Side-chain preferences of a minibinder against an Alteromonadales methyltransferase

This site on a methyltransferase from Alteromonadales poses a problem of mixed chemistry. Aromatic rings lie among charged side chains and glycine-rich backbone, largely on loops, so a binder must cover nonpolar surface without stranding polar groups away from water.

Target sequence: MKHTKLLAGITSVLISIGTTNVFAQSSDKDAIWQAVNNNPHRTEQEAKRDVYRNPEQVLRFFGIDEASAVGEVAPGGGWYTHILAPLLKEKGRYVGLQHNPAFYGKWPDWAKKLAAYPDTIKSAPDLYGSNAIGTWLPASEGLPVKEGSLDVVFIARTMHNWQNQGRLEDGLKQSRLILKGGGVLAIIQHREDENFAGDRDASSKRGRWKQSDLINVVESYGFKLAASSEVNANPKDTKNYEKGVWTLPPSLALKEKDKEVYTQIGESDRMTLKFVKVAL

Starting sequence of the 89-residue helical binder: DDDDDIEDLLMWFFASLKDKEDLREFISYLRSALKAAESSSGGSLEDSEDGKELVKIWKMMQKEMRANGEDVNFKNVEDLIEYLESLIA

The two are predicted to dock like this:
Amino acid sequence: MKHTKLLAGITSVLISIGTTNVFAQSSDKDAIWQAVNNNPHRTEQEAKRDVYRNPEQVLRFFGIDEASAVGEVAPGGGWYTHILAPLLKEKGRYVGLQHNPAFYGKWPDWAKKLAAYPDTIKSAPDLYGSNAIGTWLPASEGLPVKEGSLDVVFIARTMHNWQNQGRLEDGLKQSRLILKGGGVLAIIQHREDENFAGDRDASSKRGRWKQSDLINVVESYGFKLAASSEVNANPKDTKNYEKGVWTLPPSLALKEKDKEVYTQIGESDRMTLKFVKVAL
Amino acid sequence: DDDDDIEDLLMWFFASLKDKEDLREFISYLRSALKAAESSSGGSLEDSEDGKELVKIWKMMQKEMRANGEDVNFKNVEDLIEYLESLIA
């Protein structure tokens, strides 16, 4: 603030130029904006889904910035990876927390792909930066990274897989341990109707969680809900589909005569929940 | 973006093999996806994006089944679906 009258004429011009244009341009097109909107690692097809996923708003809601140390759980095809890794590669740290190949012995080709993930990251420094690592959550022994080393653990759309495969407890316990004190567990999950009569196993088989169940479970592992957002809510998603969440785009698992209707609904209704690590 | 969904589908497939009712639901998904892809394609499954993804998914499923010791060599996704249906008969 330059509130002194000594430079009233010159200060007014300098303050107007310096404060308005520099800060507005910096705020409007900061590192997050660039990672979402001006990023050669994102395909046009990936960007088309921004209307459903609102990645800029999501990252800001979770308090992620270019200096954060972020673990991305179950990165999949890299939709968030292609935003997070370029954002973090210069000043922050990307950690890929992939599915653990040790749990997929019955699926040797899949396990081999999972086991190759650390080398995939090291081979692509243009995307990830030189300080990124790939590892597994939950780890089979110890922790995936040093205890207390991450600012954020980011979990998008995989909590039902953890439930269905018996990884939920270890996943949450290790997530808490690798987070700094006051660190963020950032969860995006397909939302189940609160009136759904089934239990958590039944909703997870549909690819969904009741928000109340997810909050209760996560809080029982040394977290506290700090904020929630409806940014990716979809009131058009009625949640009563025969094929569960896979009915909706992009999967569209229903009969072709109904496909146009479900394309109009868009992607699933999603909870967006910010938890903070608390002392036990 | 279909790679995020492919991983989720494979996880669903892996989980479904432990229970006949769950496998029945997964098979129903595959049949619906095949019908939708055929409607979009006109002739070859690979002529549409939906069909290309279905081909990618079922070939990954077959590769995993072979790696797990199954002696299978399906000609197309219909043959794979029929095999899975035989497991719940």

All structures and changes in binding described here were computed, not measured. Each design was made from and compared with the parent, the best design up to that point. All mutations were in the binder.

The first design combined D2→N and M11→L. D2 had grazed target P250, while M11, in helix 1, lay against target H99, Y104, W110 and N161. The predicted result was an improvement in binding, and both mutations were kept. N2 lightly touched target R49 and P250, and L11 retained Y104 and N161. The less flexible leucine may have been cheaper to immobilize, although neither mutation was tested alone.

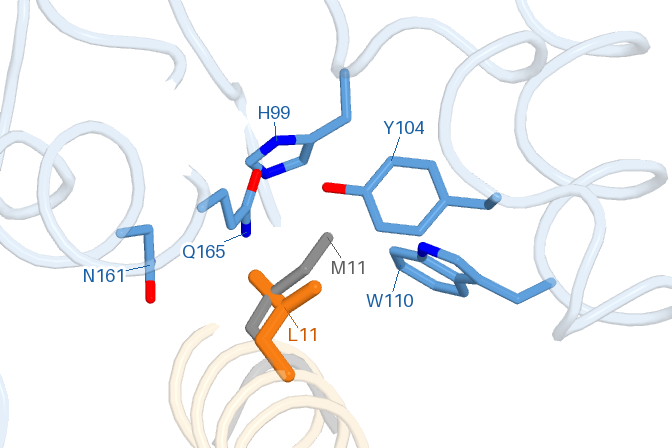
M11→L among target H99, Y104, W110 and N161, with the old side chain gray, the new one orange and target residues blue. Each close-up shows one of several predicted models, with close polar atoms joined by dashes; only those that persist from model to model count as bonds in the text.

L17→M, A36→G and D50→T came next. L17 had rested on target W107, A36 (helix 2) on target E256, and D50 (helix 3) had formed a salt bridge with target K259. The modeled complex was more stable, and this design became the parent. M17 stayed on W107, G36 only brushed E256, and T50 grazed target L252. The salt bridge thus seemed dispensable, but the contacts did not explain the gain.

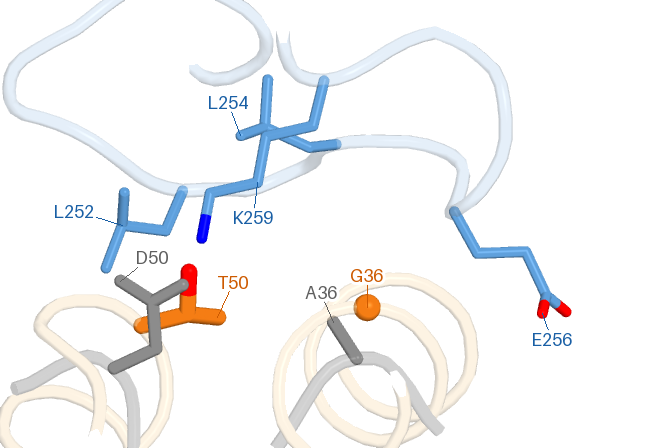
D50→T and A36→G near target L252, L254, E256 and K259.

D1→H and E7→L altered the N-terminus, which skimmed target Q45, E46 and R49, and a helix 1 glutamate that hydrogen-bonded to target H99 and lay against W110. In silico, affinity fell sharply, and the pair was dropped. No reliable binding mode emerged. Leucine cannot form the hydrogen bond, but that alone need not account for the loss.

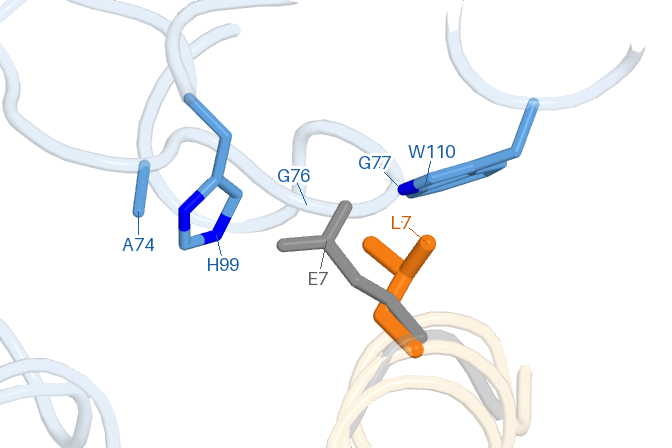
E7→L beside target G76, G77, H99 and W110.

D4→Y, D5→E and F14→Y all lay in helix 1. D4 had paired with target R53 and R157 and hydrogen-bonded to the G77 backbone; D5 had touched target P250, and F14 target Y104, W107 and W110. Together, the mutations appeared to strongly disfavor predicted binding and were discarded. The binder could not be placed with confidence, possibly because a bulky ring had replaced the carboxylate serving both arginines.

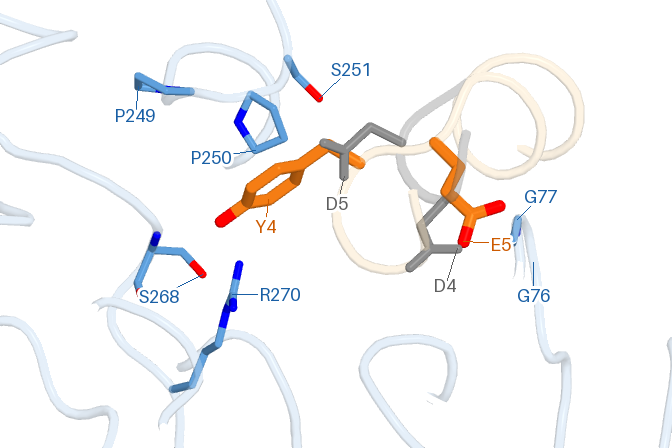
D4→Y and D5→E, laid onto the parent's pose, near target G76, G77, P250 and R270.

Another design carried L9→I, A33→V and E64→K. L9 had contacted target W246, and A33 had no lasting partner. E64, in helix 3, had nestled against target W107, D109 and W110, hydrogen-bonding to the backbone of the latter two despite the like charge of D109. Modeling suggested a large loss of affinity, with no dependable complex, and the parent stood. Lysine cannot accept hydrogen bonds from backbone amides, which may have contributed.

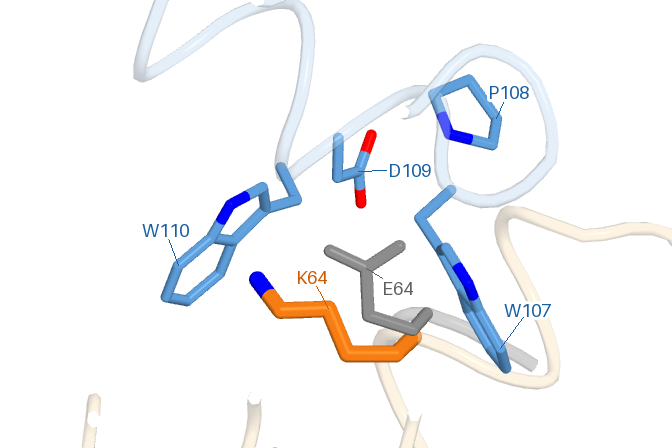
E64→K beside target W107, P108, D109 and W110.

F14→A, made alone, removed the ring that sat among target Y104, W107 and W110. The predicted result was a severe loss of binding, so F14 was retained. The binder had no well-defined position, probably because a methyl group could not fill this aromatic cluster.

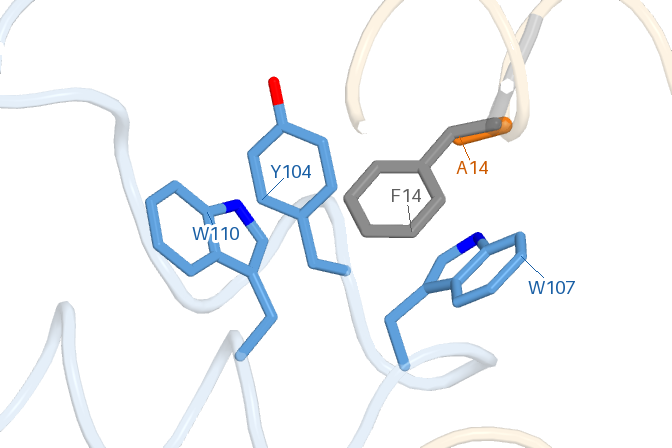
F14→A among target Y104, W107 and W110.

A67→R enlarged a helix 3 residue that rested on target P108. The computed complex was less stable, and the mutation was dropped. R67 kept P108 and formed a salt bridge with target D109, but binder D4 lost target R53 and binder L9 lost target W246. Accommodating arginine may have shifted the binder at the expense of helix 1.

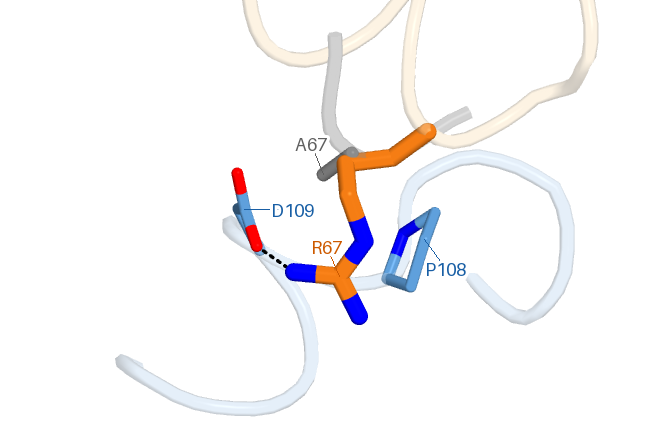
A67→R next to target P108 and D109.

E7→Y and A15→I replaced the partner of target H99 and W110 and a helix 1 alanine with no persistent contact. In silico, affinity was about the same, and the parent was kept. Y7 lacked the H99 hydrogen bond but covered target G76, G77 and W110, while I15 reached target N164 and Q165. Binder D8 lost its packing against target W246. The gains and losses may have cancelled.

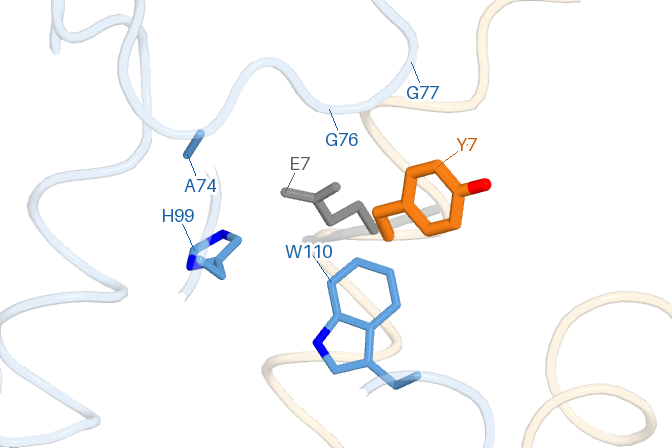
E7→Y beside target G76, G77, H99 and W110.

L9→Q, S40→Y and A67→P changed the contacts with target W246 (L9) and P108 (A67), along with an unengaged serine in helix 2. As a set, they appeared highly unfavorable to modeled binding and were discarded. No convincing arrangement was found. Proline may have distorted helix 3, or polar glutamine may have suited the tryptophan poorly.

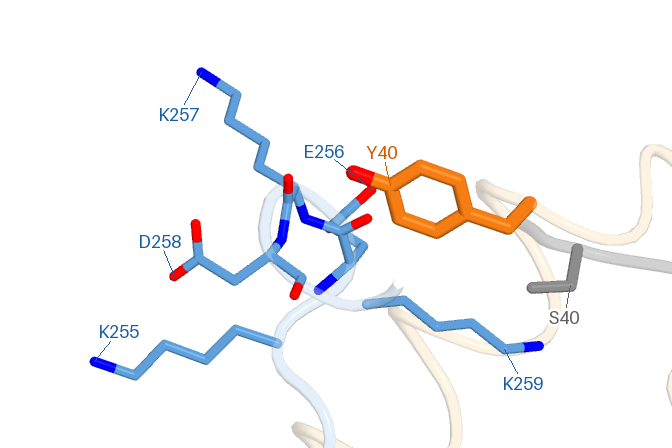
S40→Y, laid onto the parent's pose, near target K255, E256 and K259.

E53→M replaced a helix 3 glutamate that only grazed target P250 and S251. Modeling suggested that the binder gained affinity, and the mutation was carried forward. M53 settled against target L248, so the likely benefit was the exchange of an unpaired charge for a hydrophobic contact.

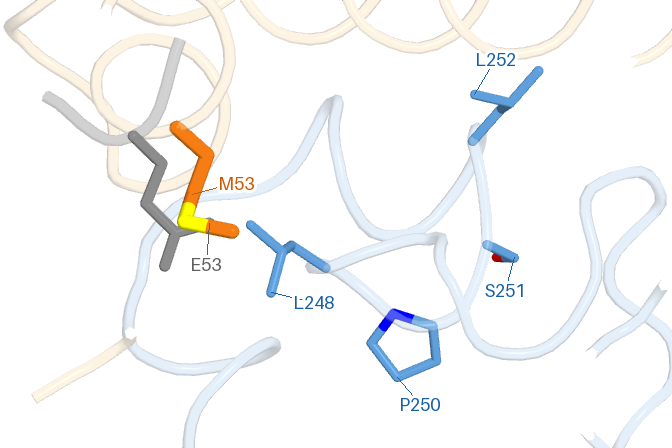
E53→M near target L248, P250, S251 and L252.

S28→N, Y29→F and A33→E in helix 2 were combined with E64→Q. S28 had hydrogen-bonded to target K243, Y29 had leaned on that lysine, A33 had brushed target L252, and E64 had held the target backbone at D109 and W110. The predicted result was a large loss of binding, and none was kept. Without a trustworthy structure, the cause could not be assigned.

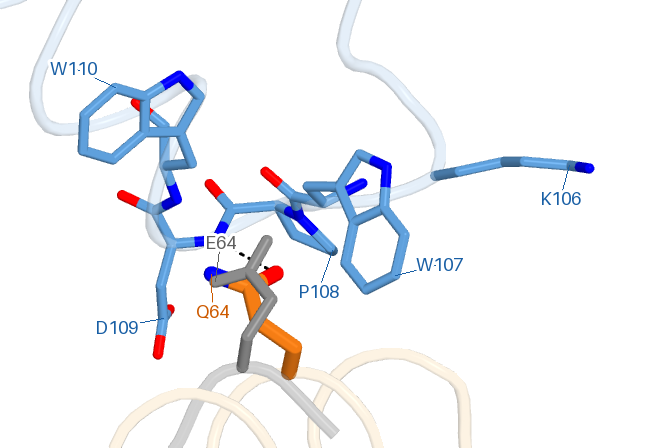
E64→Q beside target W107, P108, D109 and W110.

D1→Y, E7→Q, L9→N and E64→L followed. D1 had made a backbone hydrogen bond with target R49, while the others had engaged target H99 and W110 (E7), W246 (L9), and W107, D109 and W110 (E64). The complex was predicted to be far less stable, and the parent stood. Its geometry was unresolved, but a polar residue at binder position 9 and a nonpolar one at 64 were both plausible mismatches.

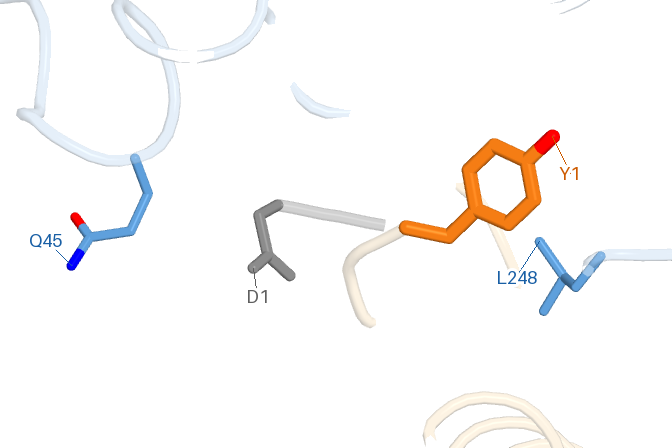
D1→Y, laid onto the parent's pose, near target Q45 and L248.

E7→Y was then combined with K18→E and S48→T. E7 had contacted target H99 and W110, whereas K18 (helix 1) and S48 (a loop) had no regular partners. In silico, affinity decreased, and the design was set aside. Y7 again covered target G76, G77 and W110, E18 formed a salt bridge with target K106, and T48 stayed free. Binder D1 lost its bond to target R49. The new contacts may not have repaid the lost hydrogen bonds.

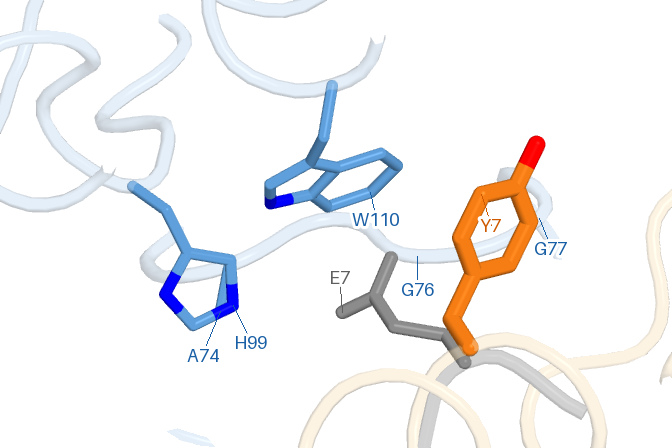
E7→Y with target A74, G76, G77, H99 and W110.

The next design introduced D5→S, A15→V, S32→D and S39→E. D5 and A15 had no stable contacts in this parent; in helix 2, S32 had skimmed target K243 and L252, and S39 target E256. Together, the mutations appeared to favor predicted binding, and all were adopted. S5 hydrogen-bonded to target S251, V15 brushed target N164 and Q165, D32 formed a salt bridge with target K243, and E39 grazed target K255. Binder T50 gained a hydrogen bond to the target L252 backbone. The new polar contacts plausibly outweighed those lost by binder D1 and D8.

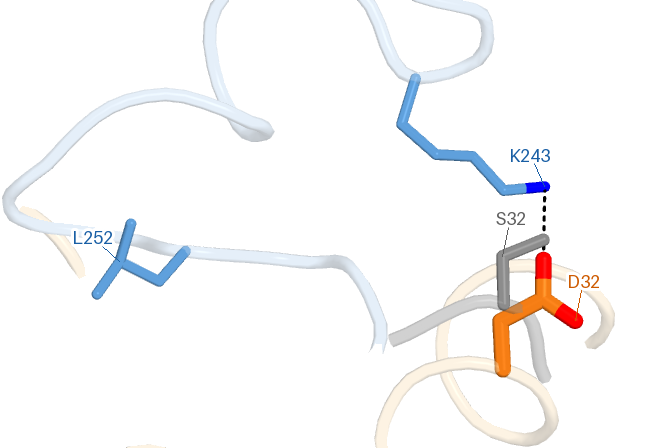
S32→D next to target K243 and L252.

Y29→F, G36→N and E64→K were made together. Y29 had lain against target K243 and A253, G36 had brushed target K255 and E256, and E64 had bonded to the target backbone at D109 and W110. Modeling suggested much lower affinity, and the mutations were rejected. No clear pose remained, as in every earlier design that replaced E64.

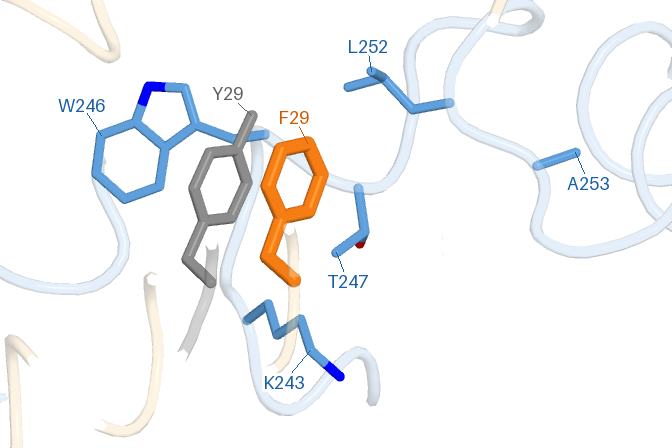
Y29→F among target K243, W246, L252 and A253.

Y29→R, S40→T, S48→L and E64→D altered the same Y29 and E64 contacts, a slight contact between S40 and target E256, and the unengaged S48. The predicted result was a steep loss of binding with no reliable placement, so the parent remained. Aspartate kept the charge at position 64 but may have been too short, and R29 may have repelled target K243.

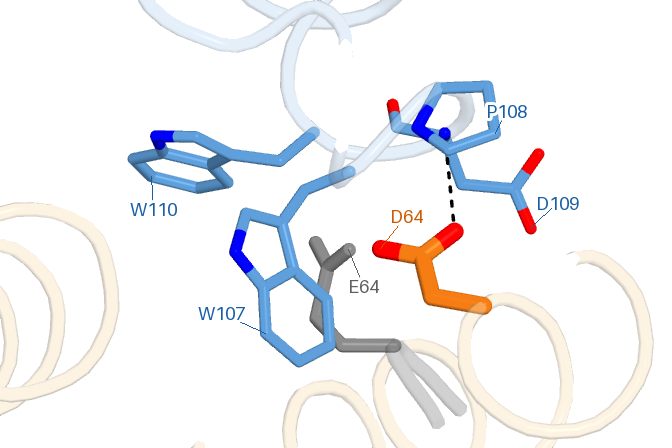
E64→D beside target W107, P108, D109 and W110.

S5→D, a reversion, was combined with K18→E and M65→F. S5 had hydrogen-bonded to target S251, while K18 and M65 (helix 3) had no consistent target contact. The modeled complex was more stable, and all three were kept. D5 lay against target P250, E18 paired with target K106, and F65 stayed off the interface. Binder N68 gained a hydrogen bond to the K106 backbone, while binder K63 lost its salt bridge with target D109. Engaging K106 may have helped, although K18→E had also appeared in a rejected design.

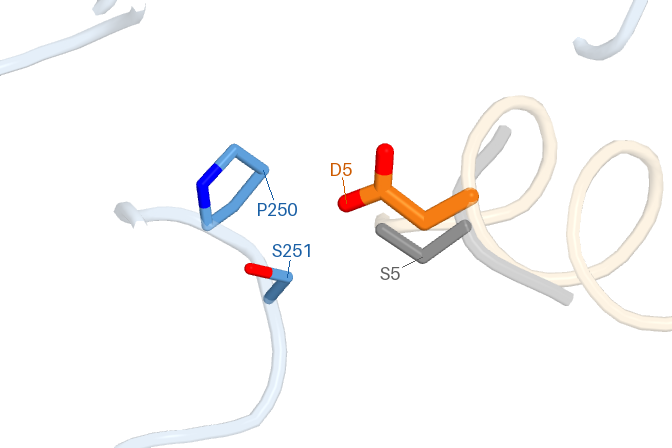
S5→D next to target P250 and S251.

This design was the best overall, with a confidently modeled interface and far better predicted binding than the start. It carried D2→N, M11→L, A15→V, L17→M, K18→E, S32→D, A36→G, S39→E, D50→T, E53→M and M65→F.

Final sequence: DNDDDIEDLLLWFFVSMEDKEDLREFISYLRDALKGAEESSGGSLEDSETGKMLVKIWKMMQKEFRANGEDVNFKNVEDLIEYLESLIA

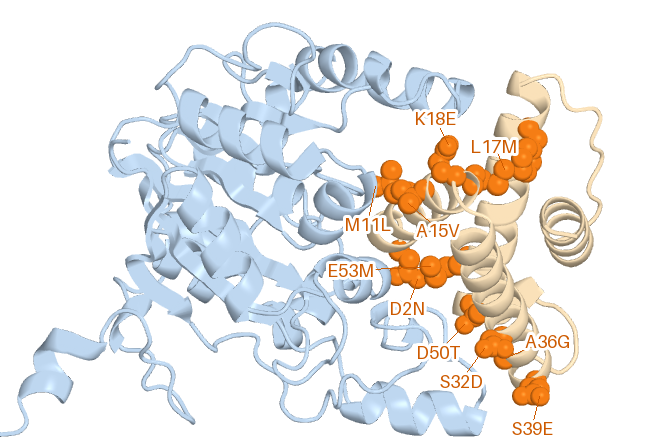
The final complex, with the target pale blue, the binder pale orange and side chains that differ from the start as orange spheres.

The predictions favored a binder whose first helix offered both nonpolar and acidic groups. L10, L11, F13, F14 and M17 covered the target's Y104, W107 and W110, with the clearest evidence for a large ring at position 14, while L9 and W12 met target W246. Binder carboxylates served target R53 and R157 (D4), H99 (E7), and H160 and N161 (D8). Around this core, the models favored methionine at binder position 53 and, only as parts of combinations, acids at 18 and 32 facing target lysines.

The predictions argued against shrinking F14 to alanine or placing arginine at 67, despite its added salt bridge. They also favored keeping D4, L9, Y29 and the backbone-binding E64. Every design that replaced one of these fared far worse, although none of those mutations was tested alone.